# Editing an antibody against a Halomonadaceae DUF7352 protein

An arginine on a strand of the target, a DUF7352 domain-containing protein from Halomonadaceae, meets the starting antibody through a salt bridge, a hydrogen bond and side-chain packing all at once. Every structure and binding verdict here comes from computation, with no experiment behind it.

The target sequence: MKTILKYRLDASGNDTSLTLTDGFRVVRTEYIPAEKRVHLWVEVPLKAGTPETRVDFRVIASGQPIGDDFGYVGTALDTHAPEAYHVFNRVAEQVAQSSGGDHLVRVA

The starting antibody Fv: VH: QVQLQQSGPGLVKPSGTLSLTCAVSGASITNKHEWSWVRQSPGRGLEWIGGIYGDGNTNYSPSLKSRVTMSVDQPKNQFSLHLTSVTAADTAVYYCARLSFISSYWGQGTLVTVSS VL: DIQLTQSPSSLSVSVGDRVTITCRASQAIWKQLAWYQQKPGKAPKLLLYAASVLQSGVPSRFSGSGSGTDFTLTISSLQPEDFATYYCQHSDNWTFFGGGTKVEIK

Folding the sequences together gives this model.
């Protein structure tokens, strides 16, 4: 059982932190000029008790820098100006020992 | 099981600062979940104030953002609320909580009265 | 921002009655709505999320419906332990609550 939720991201370069259920998948990004925000549509597992994770989202305009610890998610076009907003994420690393996971680096 | 225990003074003078602390047991305060404050008054009902992650990243309600500060003390496994420039309109029961779209855990509530 | 308007603000009902509570959002929130129950002197308790999904341990007499802006919580046959105030809630980064509906057993 799963659903799609919508979240609002700041398009000014600040992080938006969300707690999502494990197995989430970003399915759409859309820029809303009147809000100056990117809307993020996320498919999430809906079963009660599903483990949760923190995800940091950052939005950059074309040509702006982003750290290597962020991975690309999607692009939202501004239909009212010649601008594109690119969404990146970083999954928060909670396990220092990683319990068998040797590679927790996310890059774009 | 996650349990939240609140502490802090129940009386604050006008123009002062409301300060509350929430101690967490049964889990560590990590940057995995948003640790929130919610208040409740007869005239306003339930009102989300904001939240903080274990690494100090904050998410404040737009209506209160200018007066709100939150913090995490990881060694003590506690998080705190500071609300400045209080008036009688800030009199409410204050709850700490861990909220997500599929779960919630709440503290016991603390009545804070703003009175001279 | 999003306002959630609940109706009625209160109602008096008998054990066994079917209870219907409504929540209206000021703009479309699709199915991104939860229902909370609060008894006097206690913290709120999550009943339903995603408009219609029951939280673990919630009796099947509780149900939720709606999409977009209009949502309904239904108690099919009220029990004595259902006396409480009920709140709708939406979150899409910030969190919003409705004004509450007090259910009094007559």
């Amino acid at each position: 059982m799963k659903t799609i939720l919508k979240y609002r991201l700041d398009a000014s370069g600040n992080d938006t932190s969300l707690t999502l259920t494990d197995g989430f998948r970003v399915v759409r990004t859309e820029y809303i000029p009147a809000e100056k925000r990117v809307h993020l549509w996320v498919e999430v597992p809906l079963k009660a008790g599903t483990p949760e994770t923190r995800v940091d989202f950052r939005v950059i305009a074309s040509g702006q820098p982003i750290g290597d610890d962020f991975g690309y998610v999607g692009t939202a076009l501004d239909t009212h100006a010649p601008e594109a907003y690119h969404v990146f994420n970083r999954v928060a690393e909670q396990v220092a020992q990683s319990s068998g996971g040797d590679h927790l680096v996310r890059v774009a | 099981q996650v349990q939240l225990q609140q502490s802090g003074p129940g009386l604050v003078k006008p123009s002062g600062t409301l300060s509350l602390t929430c101690a967490v047991s049964g889990a560590s305060i990590t940057n995995k979940h948003e640790w929130s404050w919610v208040r409740q008054s007869p005239g306003r009902g339930l009102e989300w104030i904001g939240g903080i992650y274990g690494d100090g990243n904050t998410n404040y309600s737009p209506s209160l953002k200018s007066r709100v500060t939150m913090s995490v003390d990881q060694p003590k496994n506690q998080f705190s609320l500071h609300l400045t420039s209080v008036t009688a309109a800030d009199t409410a029961v204050y709850y700490c909580a861990r909220l997500s779209f599929i779960s919630s855990y709440w503290g016991q509530g603390t009545l804070v009265t703003v009175s001279s | 921002d999003i306002q959630l308007t609940q109706s009625p603000s209160s109602l008096s009902v008998s054990v066994g009655d079917r209870v219907t509570i409504t929540c209206r959002a000021s703009q479309a929130i699709w199915k991104q709505l939860a229902w909370y129950q609060q008894k006097p002197g206690k913290a709120p308790k999550l009943l339903l999320y995603a408009a219609s999904v029951l939280q673990s341990g919630v009796p099947s007499r509780f149900s939720g419906s709606g999409s977009g802006t209009d949502f309904t919580l239904t108690i099919s046959s009220l029990q004595p332990e259902d006396f409480a105030t009920y709140y709708c809630q939406h979150s899409d980064n910030w969190t919003f609550f409705g004004g509450g509906t007090k259910v009094e057993i007559k």

Numbering runs sequentially along each chain, without a standard antibody scheme. That arginine is the target's Arg54, and it faces heavy-chain loops CDR-H1 and CDR-H2. CDR-H3 lies against the target's Leu5, Thr21 and Val44, while the light chain reaches its Lys6, Arg8 and Leu46. Each mutant is built on and compared with the baseline, the best design so far.

1. What does heavy-chain T30A/Y53F with light-chain F96I do? Computed binding holds level, and the baseline stays. Heavy-chain Phe53 still rests against the target's Ser17 and Arg54, but lacks the hydroxyl that hydrogen bonds to Thr19 and the Ser17 backbone. The other edited positions have little contact with the target before or after.

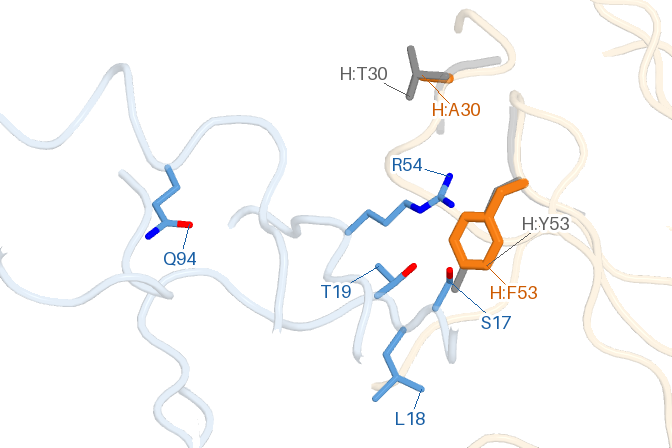
Heavy-chain T30A/Y53F is shown with old side chains in gray, new ones in orange and target residues, including Ser17, Thr19 and Arg54, in blue. Only one of the repeated predictions is pictured each time, with dashes for its possible hydrogen bonds; the text counts only contacts that most of the models share.

2. How does light-chain N93G fare? It is predicted to bind about as well and is not kept. This CDR-L3 asparagine only grazes the target around Tyr7 and Leu18, so glycine probably has little to lose. Neighboring light-chain Trp94 gains contact with the target's Arg37.

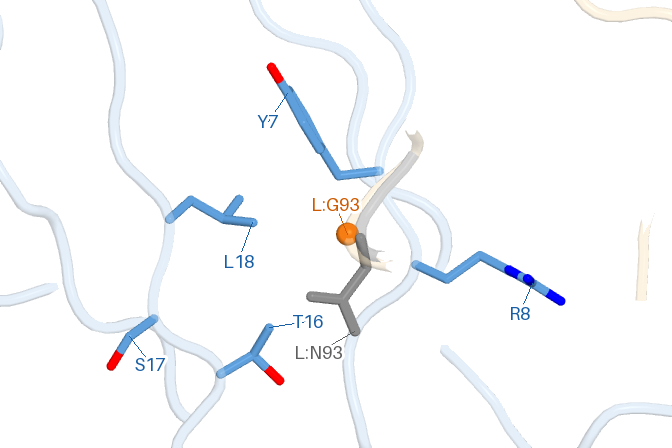
Light-chain N93G appears with target Tyr7, Arg8 and Leu18.

3. What about heavy-chain K32R/H33Y with light-chain Q32M? The result is a predicted loss. Heavy-chain Arg32 retains the backbone hydrogen bond to target Thr19, but heavy-chain Tyr33 merely leans on target Glu52, where histidine makes a hydrogen bond. Light-chain Met32 likewise gives up a bond to the target's Lys6 backbone. Trading polar partners for packing may be the cost, though no edit is isolated.

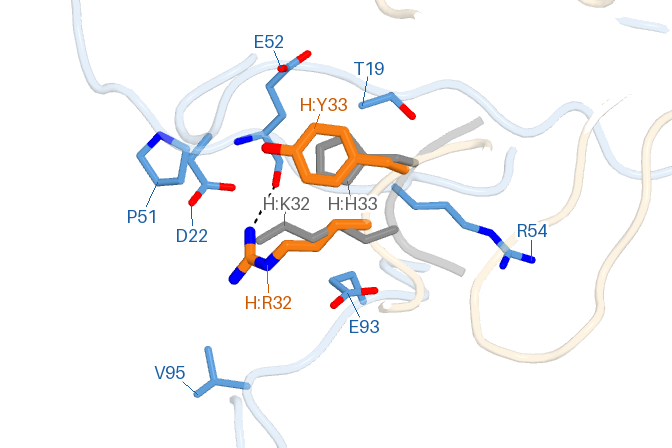
Heavy-chain K32R/H33Y is drawn with target Thr19, Glu52 and Arg54.

4. What happens with heavy-chain N31H and light-chain Y49R/D92I? Computed binding goes down. In the light chain, Ile92 cannot make aspartate's salt bridges to target Lys6 and Arg8, and framework Arg49 lacks tyrosine's hydrogen bond to the target's Ala48 backbone. These losses plausibly outweigh the new contacts of heavy-chain His31 with target Ala92 through Gln94.

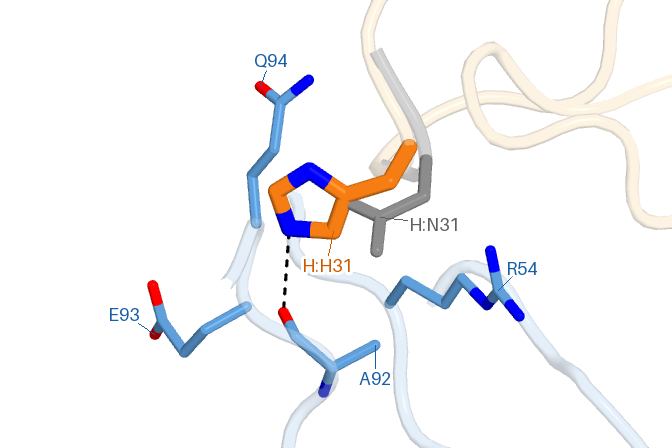
Heavy-chain N31H is shown with target Arg54, Ala92, Glu93 and Gln94.

5. How does heavy-chain Y53N turn out? It is predicted to bind far worse. The mutant cannot be placed reliably on the target, so its contacts are unknown. Since phenylalanine is tolerated here in mutant 1, the likely problem is losing the large ring that lies against target Ser17 and Arg54.

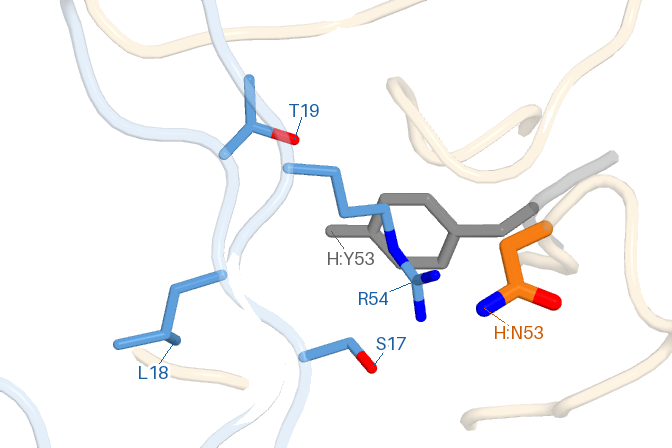
Heavy-chain Y53N appears with target Ser17, Thr19 and Arg54.

6. What comes of heavy-chain F101P/I102V with light-chain Q32N? The combination is computed to be roughly neutral and is set aside. Heavy-chain Pro101 loses phenylalanine's packing against target Leu5, Thr21 and Val44, while heavy-chain Val102 still meets Thr21. Light-chain Asn32 keeps the bond to the target's Lys6 backbone. Elsewhere in the light chain, Asp1 gains a salt bridge to target Arg8 as Asp92 loses its bridge to Lys6, so opposing effects may cancel.

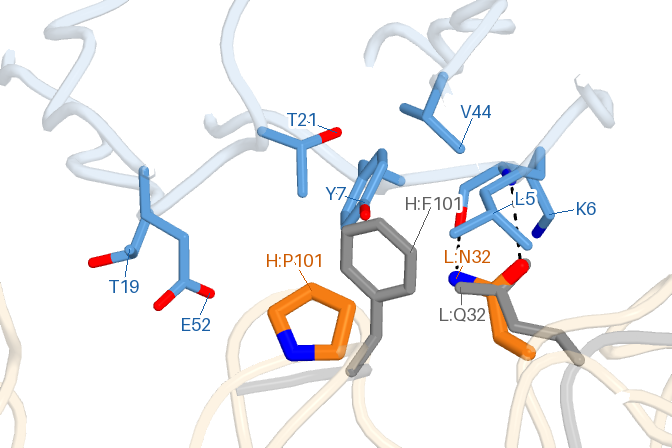
Heavy-chain F101P and light-chain Q32N are drawn with target Leu5, Lys6, Thr21 and Val44.

7. Where does heavy-chain T30S/Y53H/S103E land? It is predicted to destabilize the complex. In the heavy chain, His53 reaches target Thr19 and Arg54 but leaves Ser17, Glu103 finds target Ala48 and Gly49, and Ser30 makes no lasting contact. The antibody also sits differently on the target, which makes the cause hard to assign.

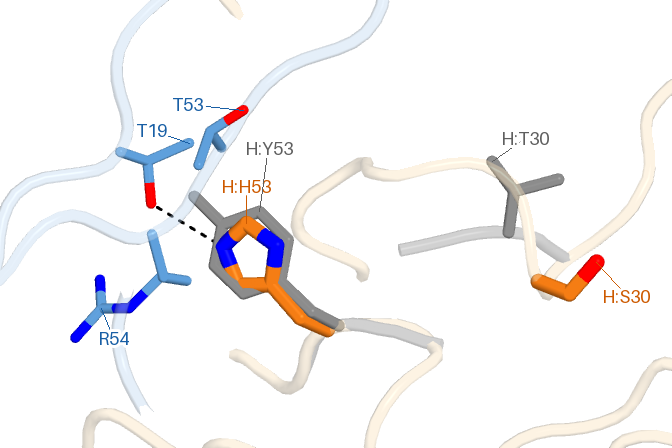
Heavy-chain T30S/Y53H is shown with target Thr19, Thr53 and Arg54, with the old binder overlaid on the new pose.

8. What does heavy-chain N57V do? It brings a predicted gain and becomes the baseline. The CDR-H2 asparagine hydrogen bonds to target Ser17, whereas valine nestles against target Arg54. Arginine has a nonpolar stalk beneath its charged tip, and covering it may be worth more than a hydrogen bond that water could also supply.

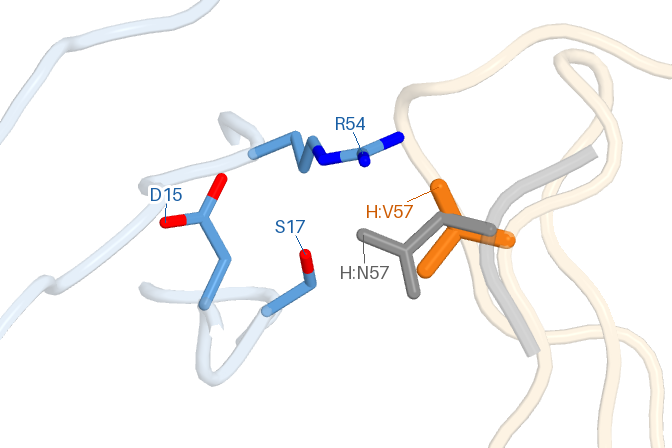
Heavy-chain N57V appears with target Asp15, Ser17 and Arg54.

9. How does heavy-chain N31I/Y53S with light-chain Y49S compare? It gives a large predicted loss. Heavy-chain Ser53 still reaches target Arg54 but abandons Ser17, and heavy-chain Ile31 exchanges a backbone bond to Arg54 for contact with target Ala92 and Leu104. Light-chain Ser49 loses hold of the target's Leu46 loop, and the antibody shifts. Removing both tyrosine rings is a plausible cause.

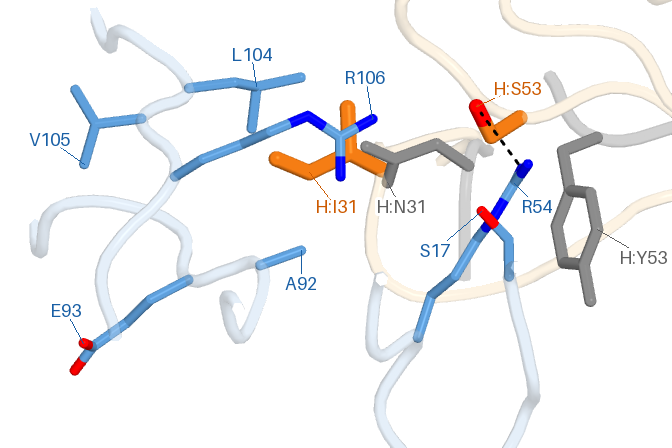
Heavy-chain N31I/Y53S is drawn with target Ser17, Arg54, Ala92 and Leu104.

10. What follows from heavy-chain H33Y with light-chain D92N/W94G? The set is computed to be unfavorable. Light-chain Asn92 hydrogen bonds to the target backbone but has no charge to pair with target Arg8, and light-chain Gly94 removes the ring resting on that arginine. Heavy-chain Tyr33 again forfeits the hydrogen bond to target Glu52. Any of these could contribute.

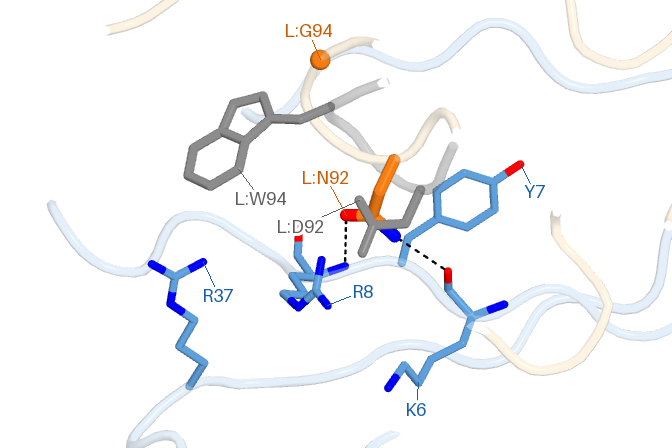
Light-chain D92N/W94G is shown with target Lys6, Tyr7, Arg8 and Arg37.

11. What is the effect of heavy-chain D55E? Computed binding goes down. Glutamate preserves the salt bridge to target Arg54, and heavy-chain Tyr53 even regains hydrogen bonding to target Thr19, so the contacts do not explain the result. The longer side chain may simply fit less comfortably.

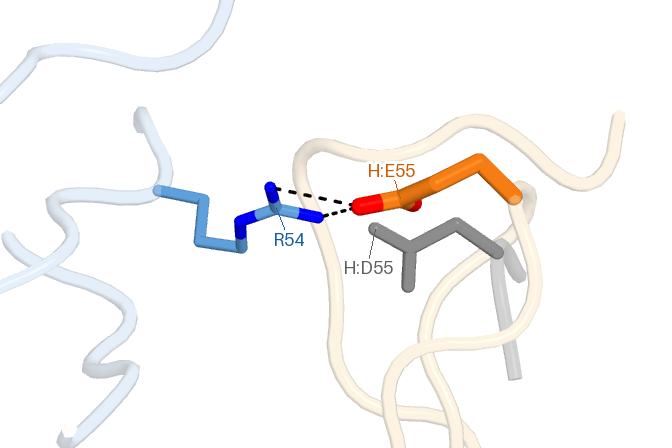
Heavy-chain D55E appears with target Arg54.

12. And heavy-chain D55W? This edit is predicted to destabilize the complex severely. No trustworthy bound arrangement emerges, but tryptophan cannot replace aspartate's salt bridge to target Arg54. Together with mutant 11, this suggests that both charge and short length matter here.

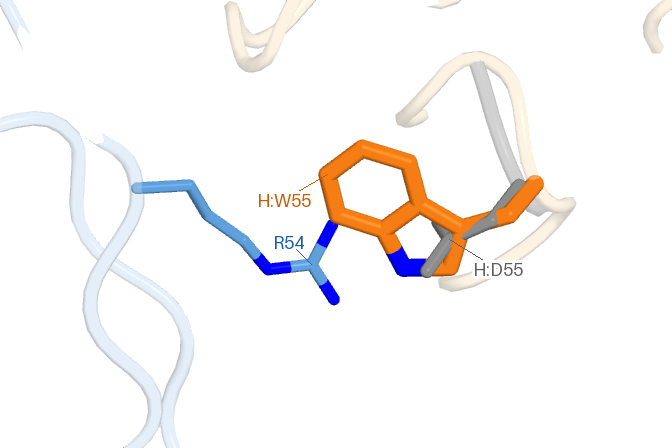
Heavy-chain D55W is overlaid on the earlier design's pose, with target Arg54.

13. How does heavy-chain I102W fare? Predicted binding is essentially unchanged, so the baseline stands. Tryptophan keeps contact with target Thr21 and reaches Lys47 and Thr50 in place of Glu52. Meanwhile heavy-chain Ser100 loses its hydrogen bond to target Glu52 and heavy-chain Phe101 leaves Thr21, which may offset the added reach.

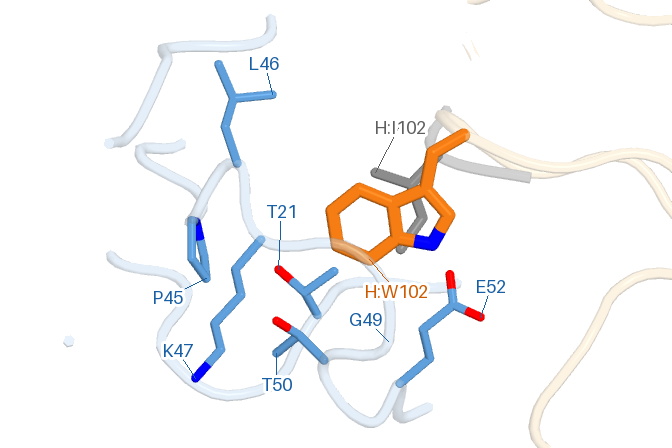
Heavy-chain I102W is drawn with target Thr21, Lys47, Thr50 and Glu52.

14. What about heavy-chain F101L/I102L with light-chain Q32N? This mutant is predicted to bind better, and all three edits join the baseline. Heavy-chain Leu101 leaves target Thr21 but still covers Leu5, Val44 and Leu46, while heavy-chain Leu102 keeps target Thr21 and trades Glu52 for Leu46. Light-chain Asn32 touches target Leu5 without bonding to Lys6, and light-chain Asp1 gains a salt bridge to target Arg8. The leucines may suit this nonpolar patch better, but no single edit can take the credit.

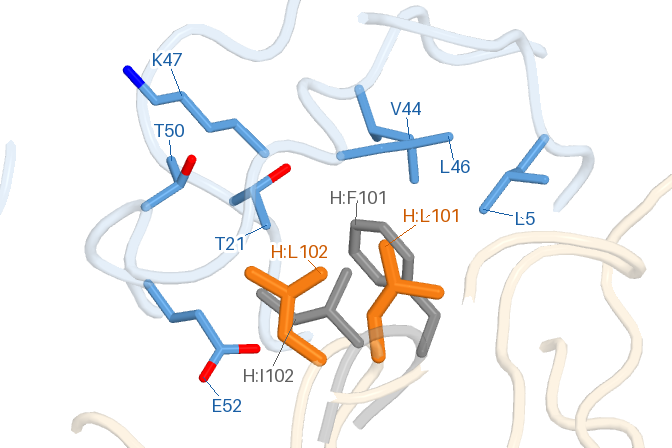
Heavy-chain F101L/I102L is shown with target Leu5, Thr21, Val44 and Leu46.

15. What does heavy-chain Y53F do on its own? Computed binding stays about the same, and tyrosine is retained. Phenylalanine drops the hydrogen bond to the target's Ser17 backbone but still lies against Ser17 and Arg54. As in mutant 1, the ring seems to matter more than its hydroxyl.

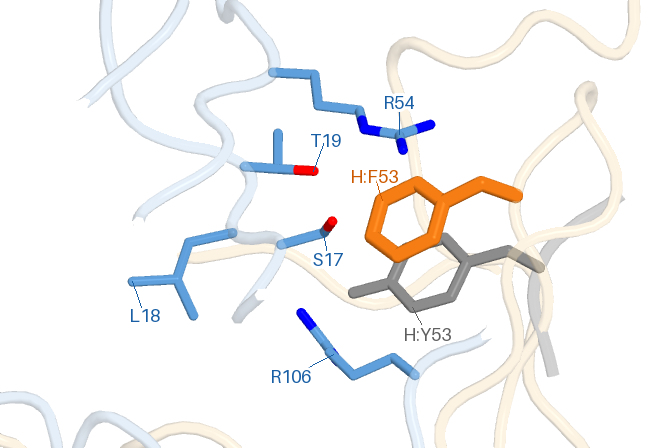
Heavy-chain Y53F appears with target Ser17, Thr19 and Arg54.

The best design is mutant 14, which carries heavy-chain N57V/F101L/I102L and light-chain Q32N. It is predicted to bind far better than the start, with moderate confidence in the modelled interface.

Its sequence: VH: QVQLQQSGPGLVKPSGTLSLTCAVSGASITNKHEWSWVRQSPGRGLEWIGGIYGDGVTNYSPSLKSRVTMSVDQPKNQFSLHLTSVTAADTAVYYCARLSLLSSYWGQGTLVTVSS VL: DIQLTQSPSSLSVSVGDRVTITCRASQAIWKNLAWYQQKPGKAPKLLLYAASVLQSGVPSRFSGSGSGTDFTLTISSLQPEDFATYYCQHSDNWTFFGGGTKVEIK

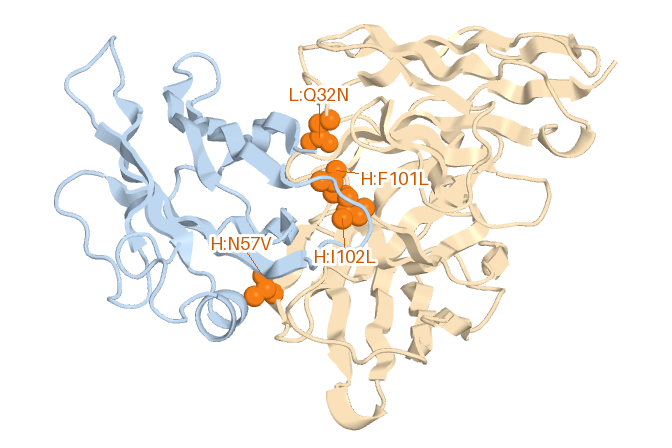
The whole final complex is shown with the target in pale blue, the binder in pale orange and side chains that differ from the start as orange spheres.

The predictions favor surrounding the target's Arg54 with a six-membered aromatic ring at heavy-chain 53, a short acid at heavy-chain 55 and a small nonpolar side chain, valine, at heavy-chain 57. These preferences are the best supported, because each position has been edited alone.

Over the target's Leu5, Thr21, Val44 and Leu46, they favor leucines at heavy-chain 101 and 102 together with light-chain Asn32, although this region tolerates varied nonpolar shapes. Combined edits suggest, less firmly, keeping heavy-chain His33 for target Glu52, light-chain Asp92 for target Arg8 and light-chain Tyr49 for the target's Leu46 loop.

The main things to avoid, by these predictions, are small polar residues at heavy-chain 53, longer or bulkier replacements for heavy-chain Asp55, and edit sets that strip the target's Arg8 of its acidic partner.